The target is an SsgA family sporulation/cell division regulator from Streptomyces.

Target sequence: MTVHVETVLNVPLDDGRLMPTRMGIAAELTPTPGLVVFPKLIDLFDYDDTIWHVTHVATGRMLPIDFPTDAHASAYAAAVGDLADWTSPTPTIDVPALIARADVHDGTVHQRVLDALTRKEN

Starting nanobody (VHH), numbered sequentially rather than by an antibody scheme: QVQLQESGGGLVQAGGSLRLSCAASGTIETLYIGGWYRQAPGKERELVAGIDDVDNTYYADSVKSRFTISRDNAKNTVYLQMNSLKPEDTAVYYCAARPESDRRPRYWGQGTQVTVSS

In silico complex, binder last:
């Protein structure tokens, strides 16, 4: 089942700056209200379906974890349903717990998140 | 090197109409003009309307039924017909495009100002 949601894509300008841009897309519902999945959005009408993301509907921001299929991403979304109220635009999120559950669902956490967690622990 | 040029912007009273054009030059390959975007001062840029290589269209909810995107492949030009304009439509409008094949970089126009007075 798909629904229309808005997401934010960082679109490069001609000079290399990234411009956050809101756009509407079709996404798959997950068992967790407030979380949807769709393939990696590169541009309008242009997806990389070898990578799937979980996106928070209320903010349009994706969780920074790459999944190999929609089924993997959806199972992860179900598994993290208890970590926050995902229907809220300002959820309180246990980020270490969110990250820790990614591996068991074949999720690859974006390196910038791992680097940030390392700095915070020091 | 592809260049995009927007035209057709200007000042119009609420309820009026404008037609924006986005013409591509500087290459002979077919361009899939990806859409029209707008940005008002202090706001995030948003996709207003899009068109793909087989003429599927997208419209933001705020412009649906009032705006129409179209393409003239013979002129390598994309149009945005804007009807029933509201002051909230005031923004700089940008076109953007890229060839679909091989995920080449997106190209942007310089923008055209649309101002809708009450």
């Amino acid at each position: 089942m798909t629904v229309h949601v808005e997401t934010v894509l960082n679109v490069p300008l001609d000079d290399g700056r990234l411009m956050p841009t809101r756009m509407g897309i079709a996404a798959e519902l997950t068992p967790t209200p407030g979380l949807v999945v769709f393939p990696k959005l590169i541009d309008l009408f242009d997806y990389d379906d070898t990578i799937w993301h979980v996106t928070h509907v209320a903010t349009g921001r994706m969780l920074p974890i790459d999944f190999p299929t929609d089924a993997h991403a959806s199972a992860y979304a179900a598994a993290v349903g208890d970590l926050a109220d995902w229907t809220s635009p300002t959820p309180t999120i246990d980020v270490p717990a969110l990250i820790a559950r990614a591996d068991v669902h074949d999720g690859t956490v974006h390196q910038r998140v791992l680097d940030a967690l390392t700095r915070k622990e020091n | 090197q592809v260049q995009l040029q927007e035209s057709g912007g200007g000042l119009v009273q609420a309820g009026g109409s404008l037609r924006l054009s986005c013409a591509a030059s500087g290459t002979i390959e077919t361009l899939y003009i990806g859409g029209w975007y707008r940005q008002a001062p202090g706001k995030e840029r948003e996709l207003v309307a899009g068109i793909d290589d087989v003429d599927n269209t997208y419209y933001a909810d705020s412009v649906k039924s009032r705006f129409t995107i179209s393409r003239d492949n013979a002129k390598n030009t994309v149009y945005l017909q804007m009807n029933s304009l509201k002051p909230e439509d005031t923004a700089v409008y940008y076109c953007a495009a890229r060839p679909e094949s091989d995920r080449r970089p997106r190209y942007w126009g310089q923008g055209t100002q649309v101002t809708v007075s009450s």

All structures and outcomes here are computed predictions, not laboratory measurements.

Step 1 changes binder Gly34 to Leu in CDR1 and Arg103 to Trp in CDR3. Gly34 grazes target Leu44, while Arg103 rests against target Ile42 and forms a salt bridge with Asp46. The result is a predicted loss against the starting design, which remains the running best. The variant cannot be placed confidently on the target. Removal of the charge pair or crowding at position 34 could be responsible.

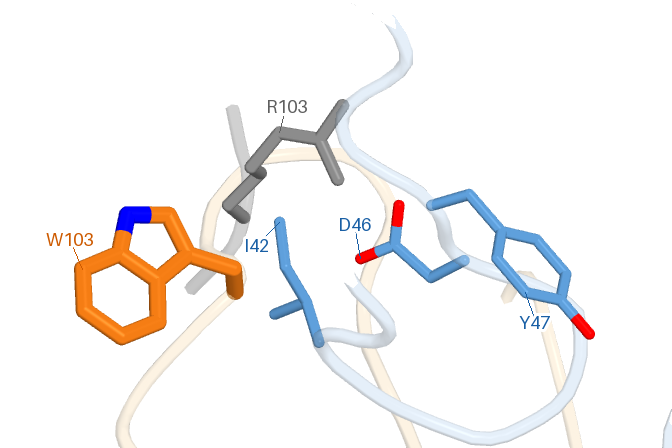
Binder Arg103 to Trp, overlaid on the earlier pose, with the old side chain gray, the new one orange, and target Ile42, Asp46 and Tyr47 blue. Dashes in these pictures mark polar contacts in a single prediction; the text follows the consensus of the predictions, so the two can differ.

Step 2 takes binder Tyr58 to Met in CDR2 and Arg98 to Asn in CDR3. Tyr58 lies against target Gly24 and Phe45 and hydrogen-bonds to the Gly24 backbone; Arg98 forms a salt bridge with target Asp43. The pair is predicted to be deleterious, and no reliable complex emerges. Methionine lacks the ring and hydroxyl, and asparagine lacks the charge, so either may contribute.

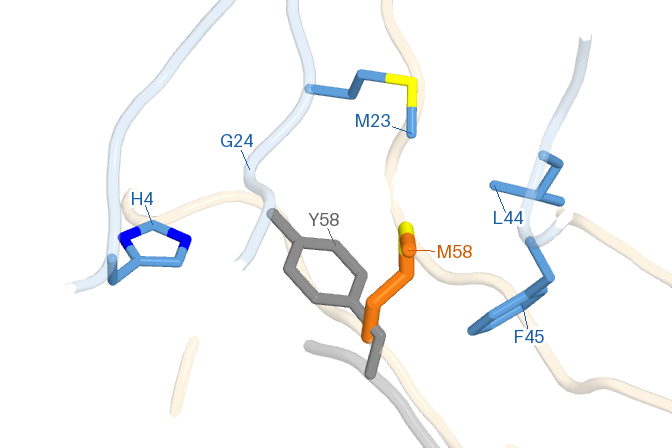
Binder Tyr58 to Met, with target Met23, Gly24, Leu44 and Phe45.

In step 3, binder Gly34 to Leu, beside target Leu44, accompanies Arg98 to His, at the salt bridge to target Asp43. A predicted loss follows, with the binding geometry uncertain. Histidine is mostly uncharged at neutral pH and probably replaces arginine poorly, although the leucine shared with step 1 is also suspect.

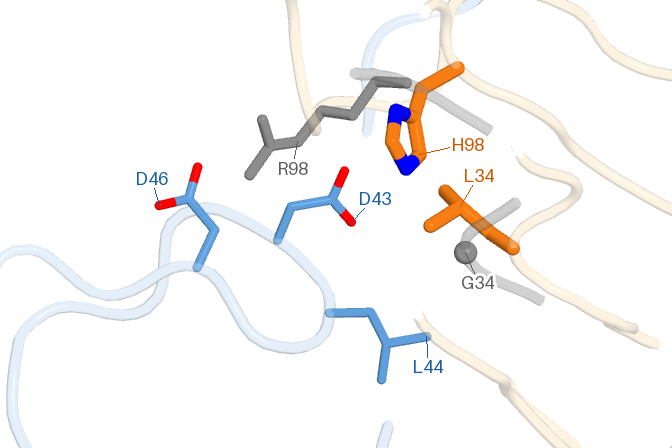
Binder Arg98 to His and Gly34 to Leu, near target Asp43, Leu44 and Asp46.

Step 4 makes two CDR2 substitutions in the binder, Gly50 to Ala and Tyr58 to Gly. Gly50 lightly contacts target Leu44 and Phe45, and Tyr58 spans target Gly24 and Phe45. Together they give a predicted loss. No dependable structure is available, but deleting the ring plausibly leaves a gap that an extra methyl group nearby cannot fill.

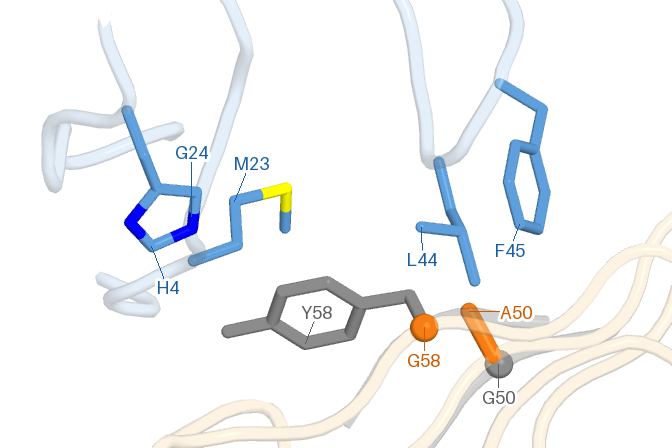
Binder Tyr58 to Gly and Gly50 to Ala, overlaid on the earlier pose beside target Gly24, Leu44 and Phe45.

Step 5 changes binder Arg98 to Lys, Arg103 to Asp and Arg106 to Asp, all in CDR3. Arg98 and Arg106 pair with target Asp43, Arg103 pairs with target Asp46, and Arg106 also contacts target Val11. The combination is predicted to be deleterious and leaves the binder's placement unresolved. Two new carboxylates facing an acidic patch would be expected to repel it.

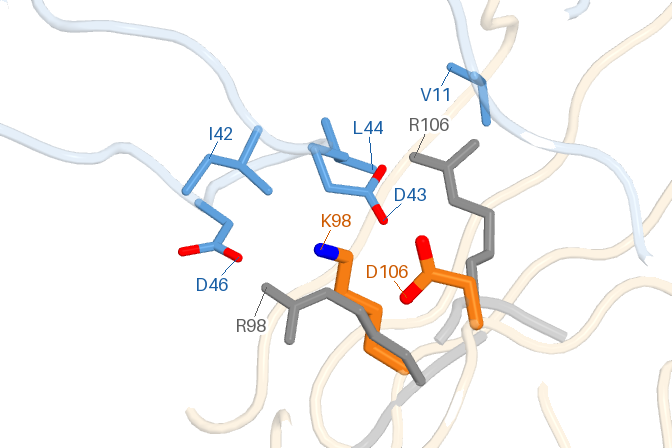
Binder Arg98 to Lys and Arg106 to Asp, overlaid on the earlier pose with target Val11, Asp43 and Asp46.

Step 6 combines binder Gly34 to Met, next to target Leu44, with Arg106 to Phe, where the arginine meets target Val11 and Asp43. This is a predicted loss, without a trustworthy model of the contacts. Phenylalanine offers Asp43 no polar partner, and methionine may be too large for the glycine site.

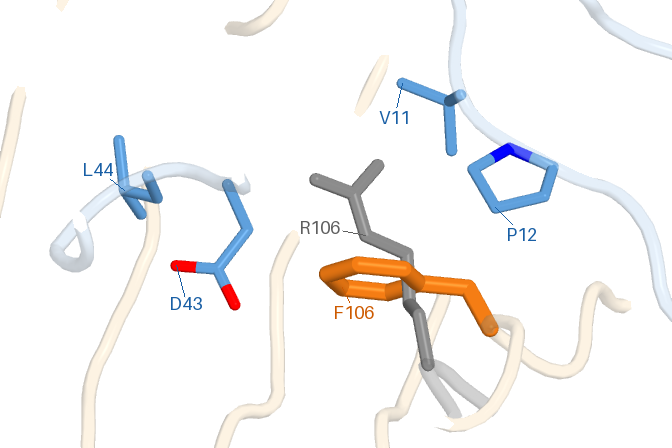
Binder Arg106 to Phe, with target Val11, Pro12, Asp43 and Leu44.

Step 7 changes binder Ile33 to Met in CDR1 and Pro105 to Ile in CDR3. Neither original residue touches the target consistently. The pair is predicted to be beneficial, and both substitutions enter the running best. Met33 settles against target Leu44 and Phe45, whereas Ile105 makes no lasting contact. Binder Asn56 also gains contact with Phe45, and binder Arg103 leaves target Ile42. The longer, flexible methionine may reach the hydrophobic patch better, though replacing proline could also reshape CDR3.

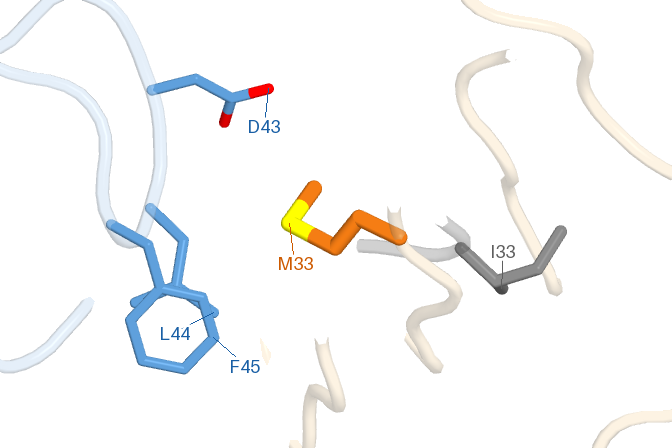
Binder Ile33 to Met, with target Asp43, Leu44 and Phe45.

Step 8 introduces binder Tyr32 to Leu in CDR1, with Arg98 to Ser and Tyr107 to Gln in CDR3. Tyr32 has no stable contact, Arg98 now bridges target Asp43 and Asp46, and Tyr107 brushes target Asp14. The predicted loss is large, and no convincing complex forms in the model. Losing the arginine's salt bridges is the likeliest cause, although it is not isolated.

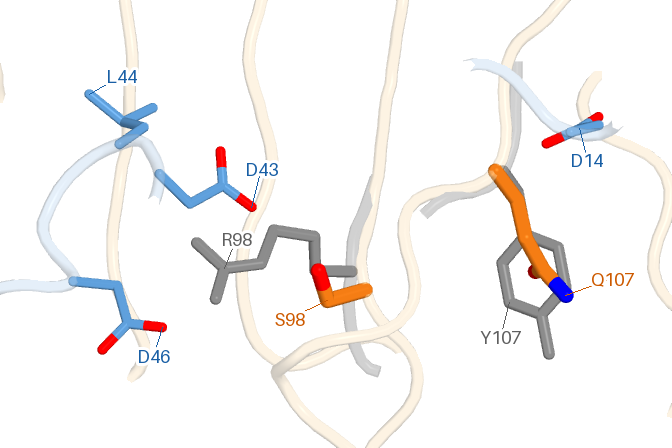
Binder Arg98 to Ser and Tyr107 to Gln, near target Asp14, Asp43 and Asp46.

In step 9, the binder's CDR3 receives Ser101 to Thr and Arg106 to Ser. Ser101 has no regular partner, while Arg106 engages target Val11 and Asp43. The variant is predicted to be strongly deleterious. Its position on the target is uncertain, but serine at 106 is probably too short to reach either of those residues.

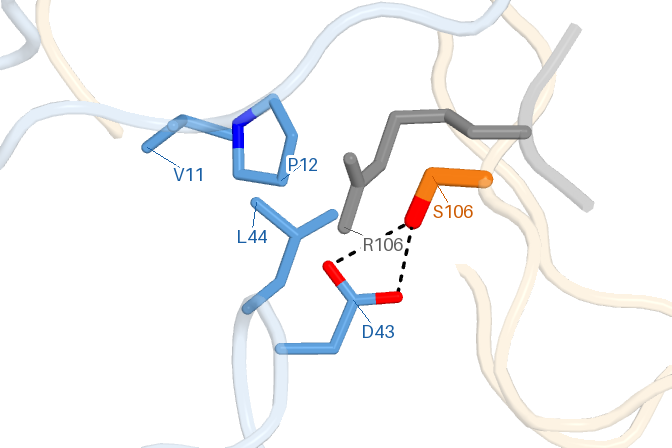
Binder Arg106 to Ser, with target Val11, Pro12, Asp43 and Leu44.

Step 10 changes binder Asp52 to Phe in CDR2, along with Arg98 to Ile and Tyr107 to Trp. Asp52 sits against target Phe45, Arg98 pairs with target Asp43 and Asp46, and Tyr107 skims target Asp14. A large predicted loss results, with no credible arrangement of the chains. Isoleucine cannot complement the acids, and the two bulkier aromatic residues may add crowding.

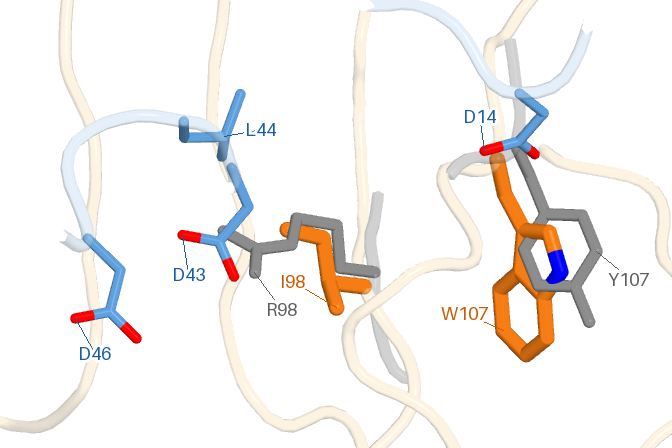
Binder Arg98 to Ile and Tyr107 to Trp, near target Asp14, Asp43 and Asp46.

Step 11 takes binder Gly50 to Ser and Tyr58 to Ser. Gly50 just reaches target Leu44 and Phe45; Tyr58 now lies against both and retains its hydrogen bond to target Gly24. These substitutions are predicted to be strongly deleterious, and the interface cannot be modelled reliably. Serine keeps a hydroxyl but presumably lacks the reach and nonpolar surface of tyrosine. Position 50 may also have little spare room.

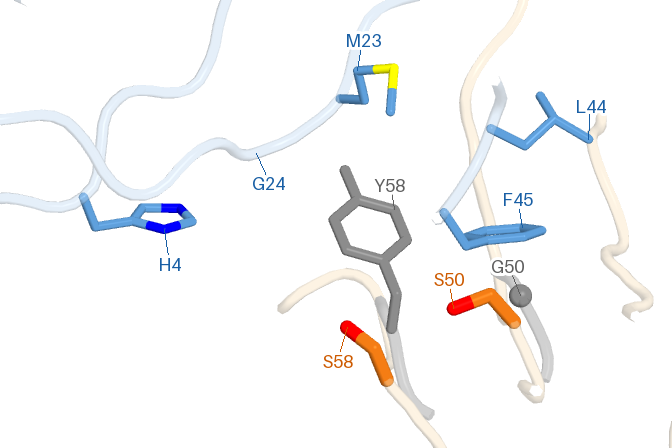
Binder Tyr58 to Ser and Gly50 to Ser, with target Gly24, Leu44 and Phe45.

Step 12 combines binder Thr57 to Trp in CDR2 with Tyr58 to Asp and Tyr107 to Gly. Thr57 and Tyr107 make glancing contact with target Phe45 and Asp14, respectively, while Tyr58 covers target Gly24, Leu44 and Phe45. The outcome is a large predicted loss with no well-defined binding mode. A carboxylate probably suits that hydrophobic patch poorly, though the other substitutions may contribute.

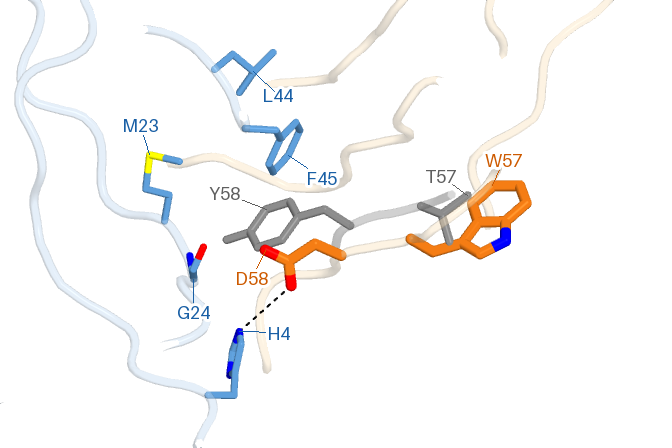
Binder Tyr58 to Asp and Thr57 to Trp, with target Gly24, Leu44 and Phe45.

Step 13 changes binder Thr57 to Leu, at the edge of target Phe45, and Arg106 to Lys, where the arginine contacts target Val11 and Asp43. The pair is predicted to be neutral and is not carried forward. Leu57 still only grazes Phe45. Lys106 gives up both arginine contacts and lies against target Asp14, and binder Glu44 loses its packing with target Arg22. The salt bridge from position 106 thus appears dispensable here, perhaps because lysine keeps a positive charge near an acidic surface.

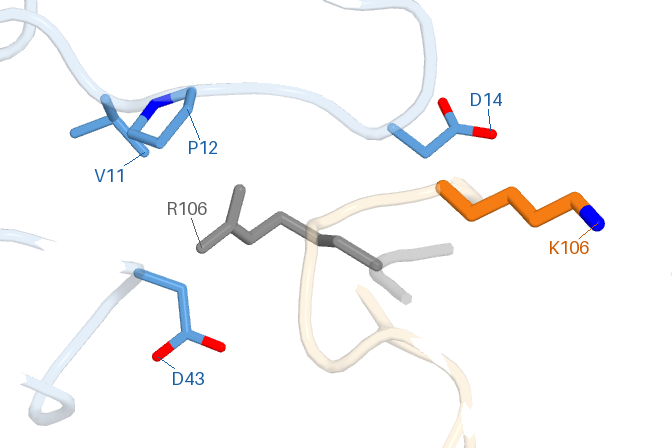
Binder Arg106 to Lys, with target Val11, Pro12, Asp14 and Asp43.

Step 14 makes binder substitutions Asn56 to Gln in CDR2, Arg98 to Tyr and Arg106 to Ser. Asn56 touches target Phe45, both arginines pair with target Asp43, and Arg98 also reaches target Asp46. The set is predicted to be strongly deleterious. The model finds no firm placement, plausibly because Asp43 loses both of these positive partners at once.

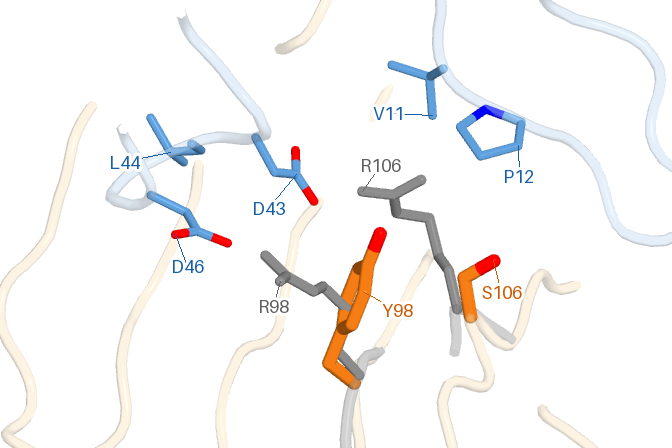
Binder Arg98 to Tyr and Arg106 to Ser, overlaid on the earlier pose with target Val11, Asp43 and Asp46.

Step 15 changes binder Gly35 to Lys in CDR1, together with Ser101 to Thr and Arg106 to Tyr. Of the original residues, only Arg106 has steady contacts, with target Val11 and Asp43. The result is a large predicted gain, and all three substitutions join the running best. Lys35 forms a salt bridge with Asp43, while Tyr106 hydrogen-bonds to the same acid and lies across target Val11 and Pro12. Thr101 has no consistent partner, and binder Trp108 loses contact with target Asp14. Lysine seems to take over the charge pairing while tyrosine adds nonpolar contact, but their contributions are not separated.

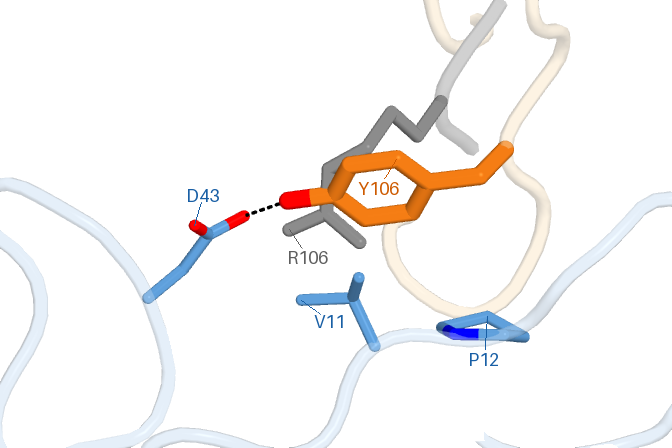
Binder Arg106 to Tyr, with target Val11, Pro12 and Asp43.

Step 16 takes binder Lys35 to Gly, Glu100 to Ser and Tyr106 to Lys. Lys35 and Tyr106 share target Asp43, Tyr106 also covers target Val11 and Pro12, and Glu100 in CDR3 has no persistent contact. The predicted loss is large. Lys106 touches Val11 and forms a salt bridge with Asp43, but neither Gly35 nor Ser100 engages the target. One lysine apparently cannot replace the Lys35 and Tyr106 combination, although an indirect effect of Ser100 remains possible.

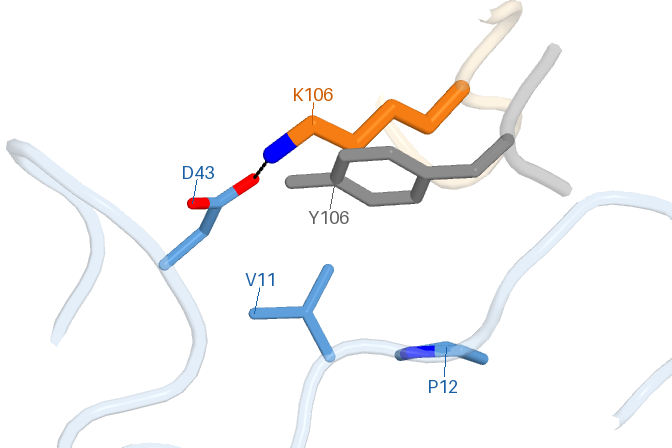
Binder Tyr106 to Lys, with target Val11, Pro12 and Asp43.

Step 17 pairs binder Asn56 to Ser with Arg104 to Gly in CDR3. Asn56 rests on target Phe45, and Arg104 makes marginal contact with target Pro12. The pair is predicted to be strongly deleterious, leaving the complex poorly defined. These modest contacts do not explain so large an effect; glycine may loosen CDR3, or the lost charge may matter.

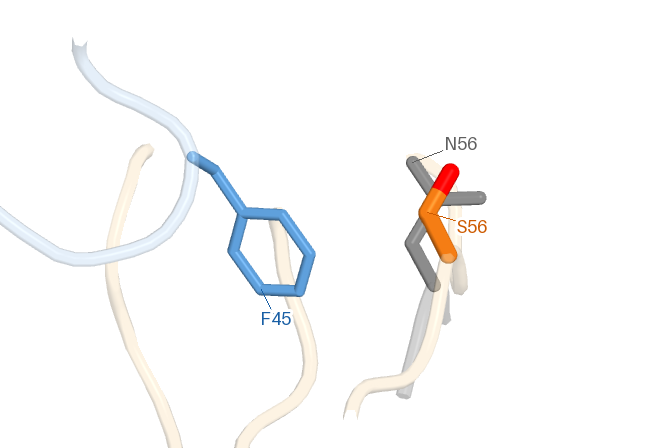
Binder Asn56 to Ser, beside target Phe45.

Step 18 changes binder Tyr106 to Leu and Tyr107 to Asp. Tyr106 engages target Val11, Pro12 and Asp43, while Tyr107 brushes target Asp14. A predicted loss follows. Leu106 only skims Asp14, and Asp107 has no stable contact. Binder Arg103 loses its salt bridge to target Asp46, and binder Trp108 loses both its contact with Val11 and its hydrogen bond to the Pro12 backbone. Binder Asp61 also comes against the like-charged target Glu6. These distant changes suggest that the substitutions shift how the binder sits.

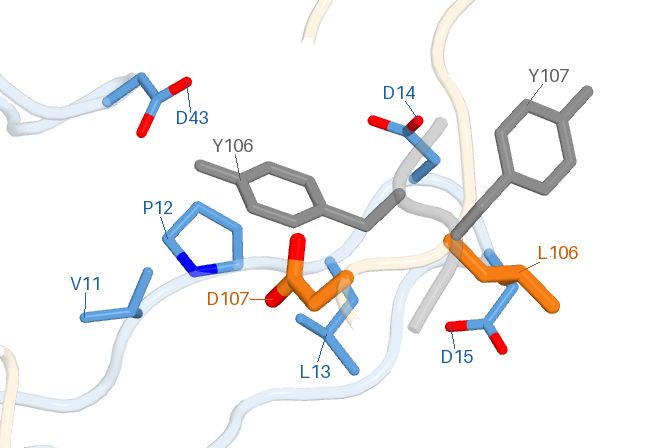
Binder Tyr106 to Leu and Tyr107 to Asp, with target Val11, Pro12, Asp14 and Asp43.

The overall best is the design from step 15, a large predicted gain over the start with a confidently modelled interface. It carries Ile33 to Met, Gly35 to Lys, Ser101 to Thr, Pro105 to Ile and Arg106 to Tyr.

Final sequence: QVQLQESGGGLVQAGGSLRLSCAASGTIETLYMGKWYRQAPGKERELVAGIDDVDNTYYADSVKSRFTISRDNAKNTVYLQMNSLKPEDTAVYYCAARPETDRRIYYWGQGTQVTVSS

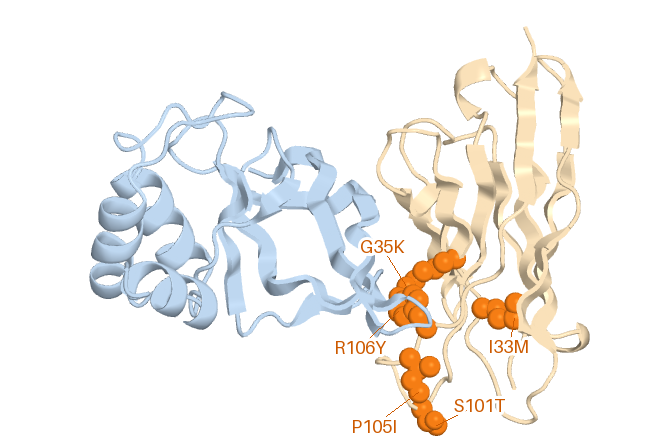
The whole final complex, with the target pale blue, the binder pale orange and side chains that differ from the start as orange spheres.

The predictions favor a binder that meets target Asp43 and Asp46 with long, positive side chains, here Lys35, Arg98 and Arg103. They also favor tyrosine where nonpolar surface adjoins a hydrogen-bond partner: binder Tyr58 at target Gly24, Leu44 and Phe45, and binder Tyr106, alongside Lys35, at target Val11, Pro12 and Asp43. Binder Asp52 and Asn56 add contact with Phe45. Met33 and Ile105 are favored as a pair, although neither is among the final design's steady contacts.

The binder's framework, never varied here, carries much of the remaining modelled interface. Arg45 and Leu47 form backbone hydrogen bonds with target Arg22, which also makes a salt bridge with binder Glu44. Binder Tyr37 lies against target Thr21, and binder Trp108 against target Val11 and Leu13.

The predictions disfavor replacing binder Arg98 or Tyr58, enlarging Gly34 or Gly50, shortening position 106 to serine, trimming Asn56 and Arg104 together, and adding acidic residues to the target-facing part of CDR3. Because every step combines substitutions, these preferences are inferences from combinations rather than isolated effects.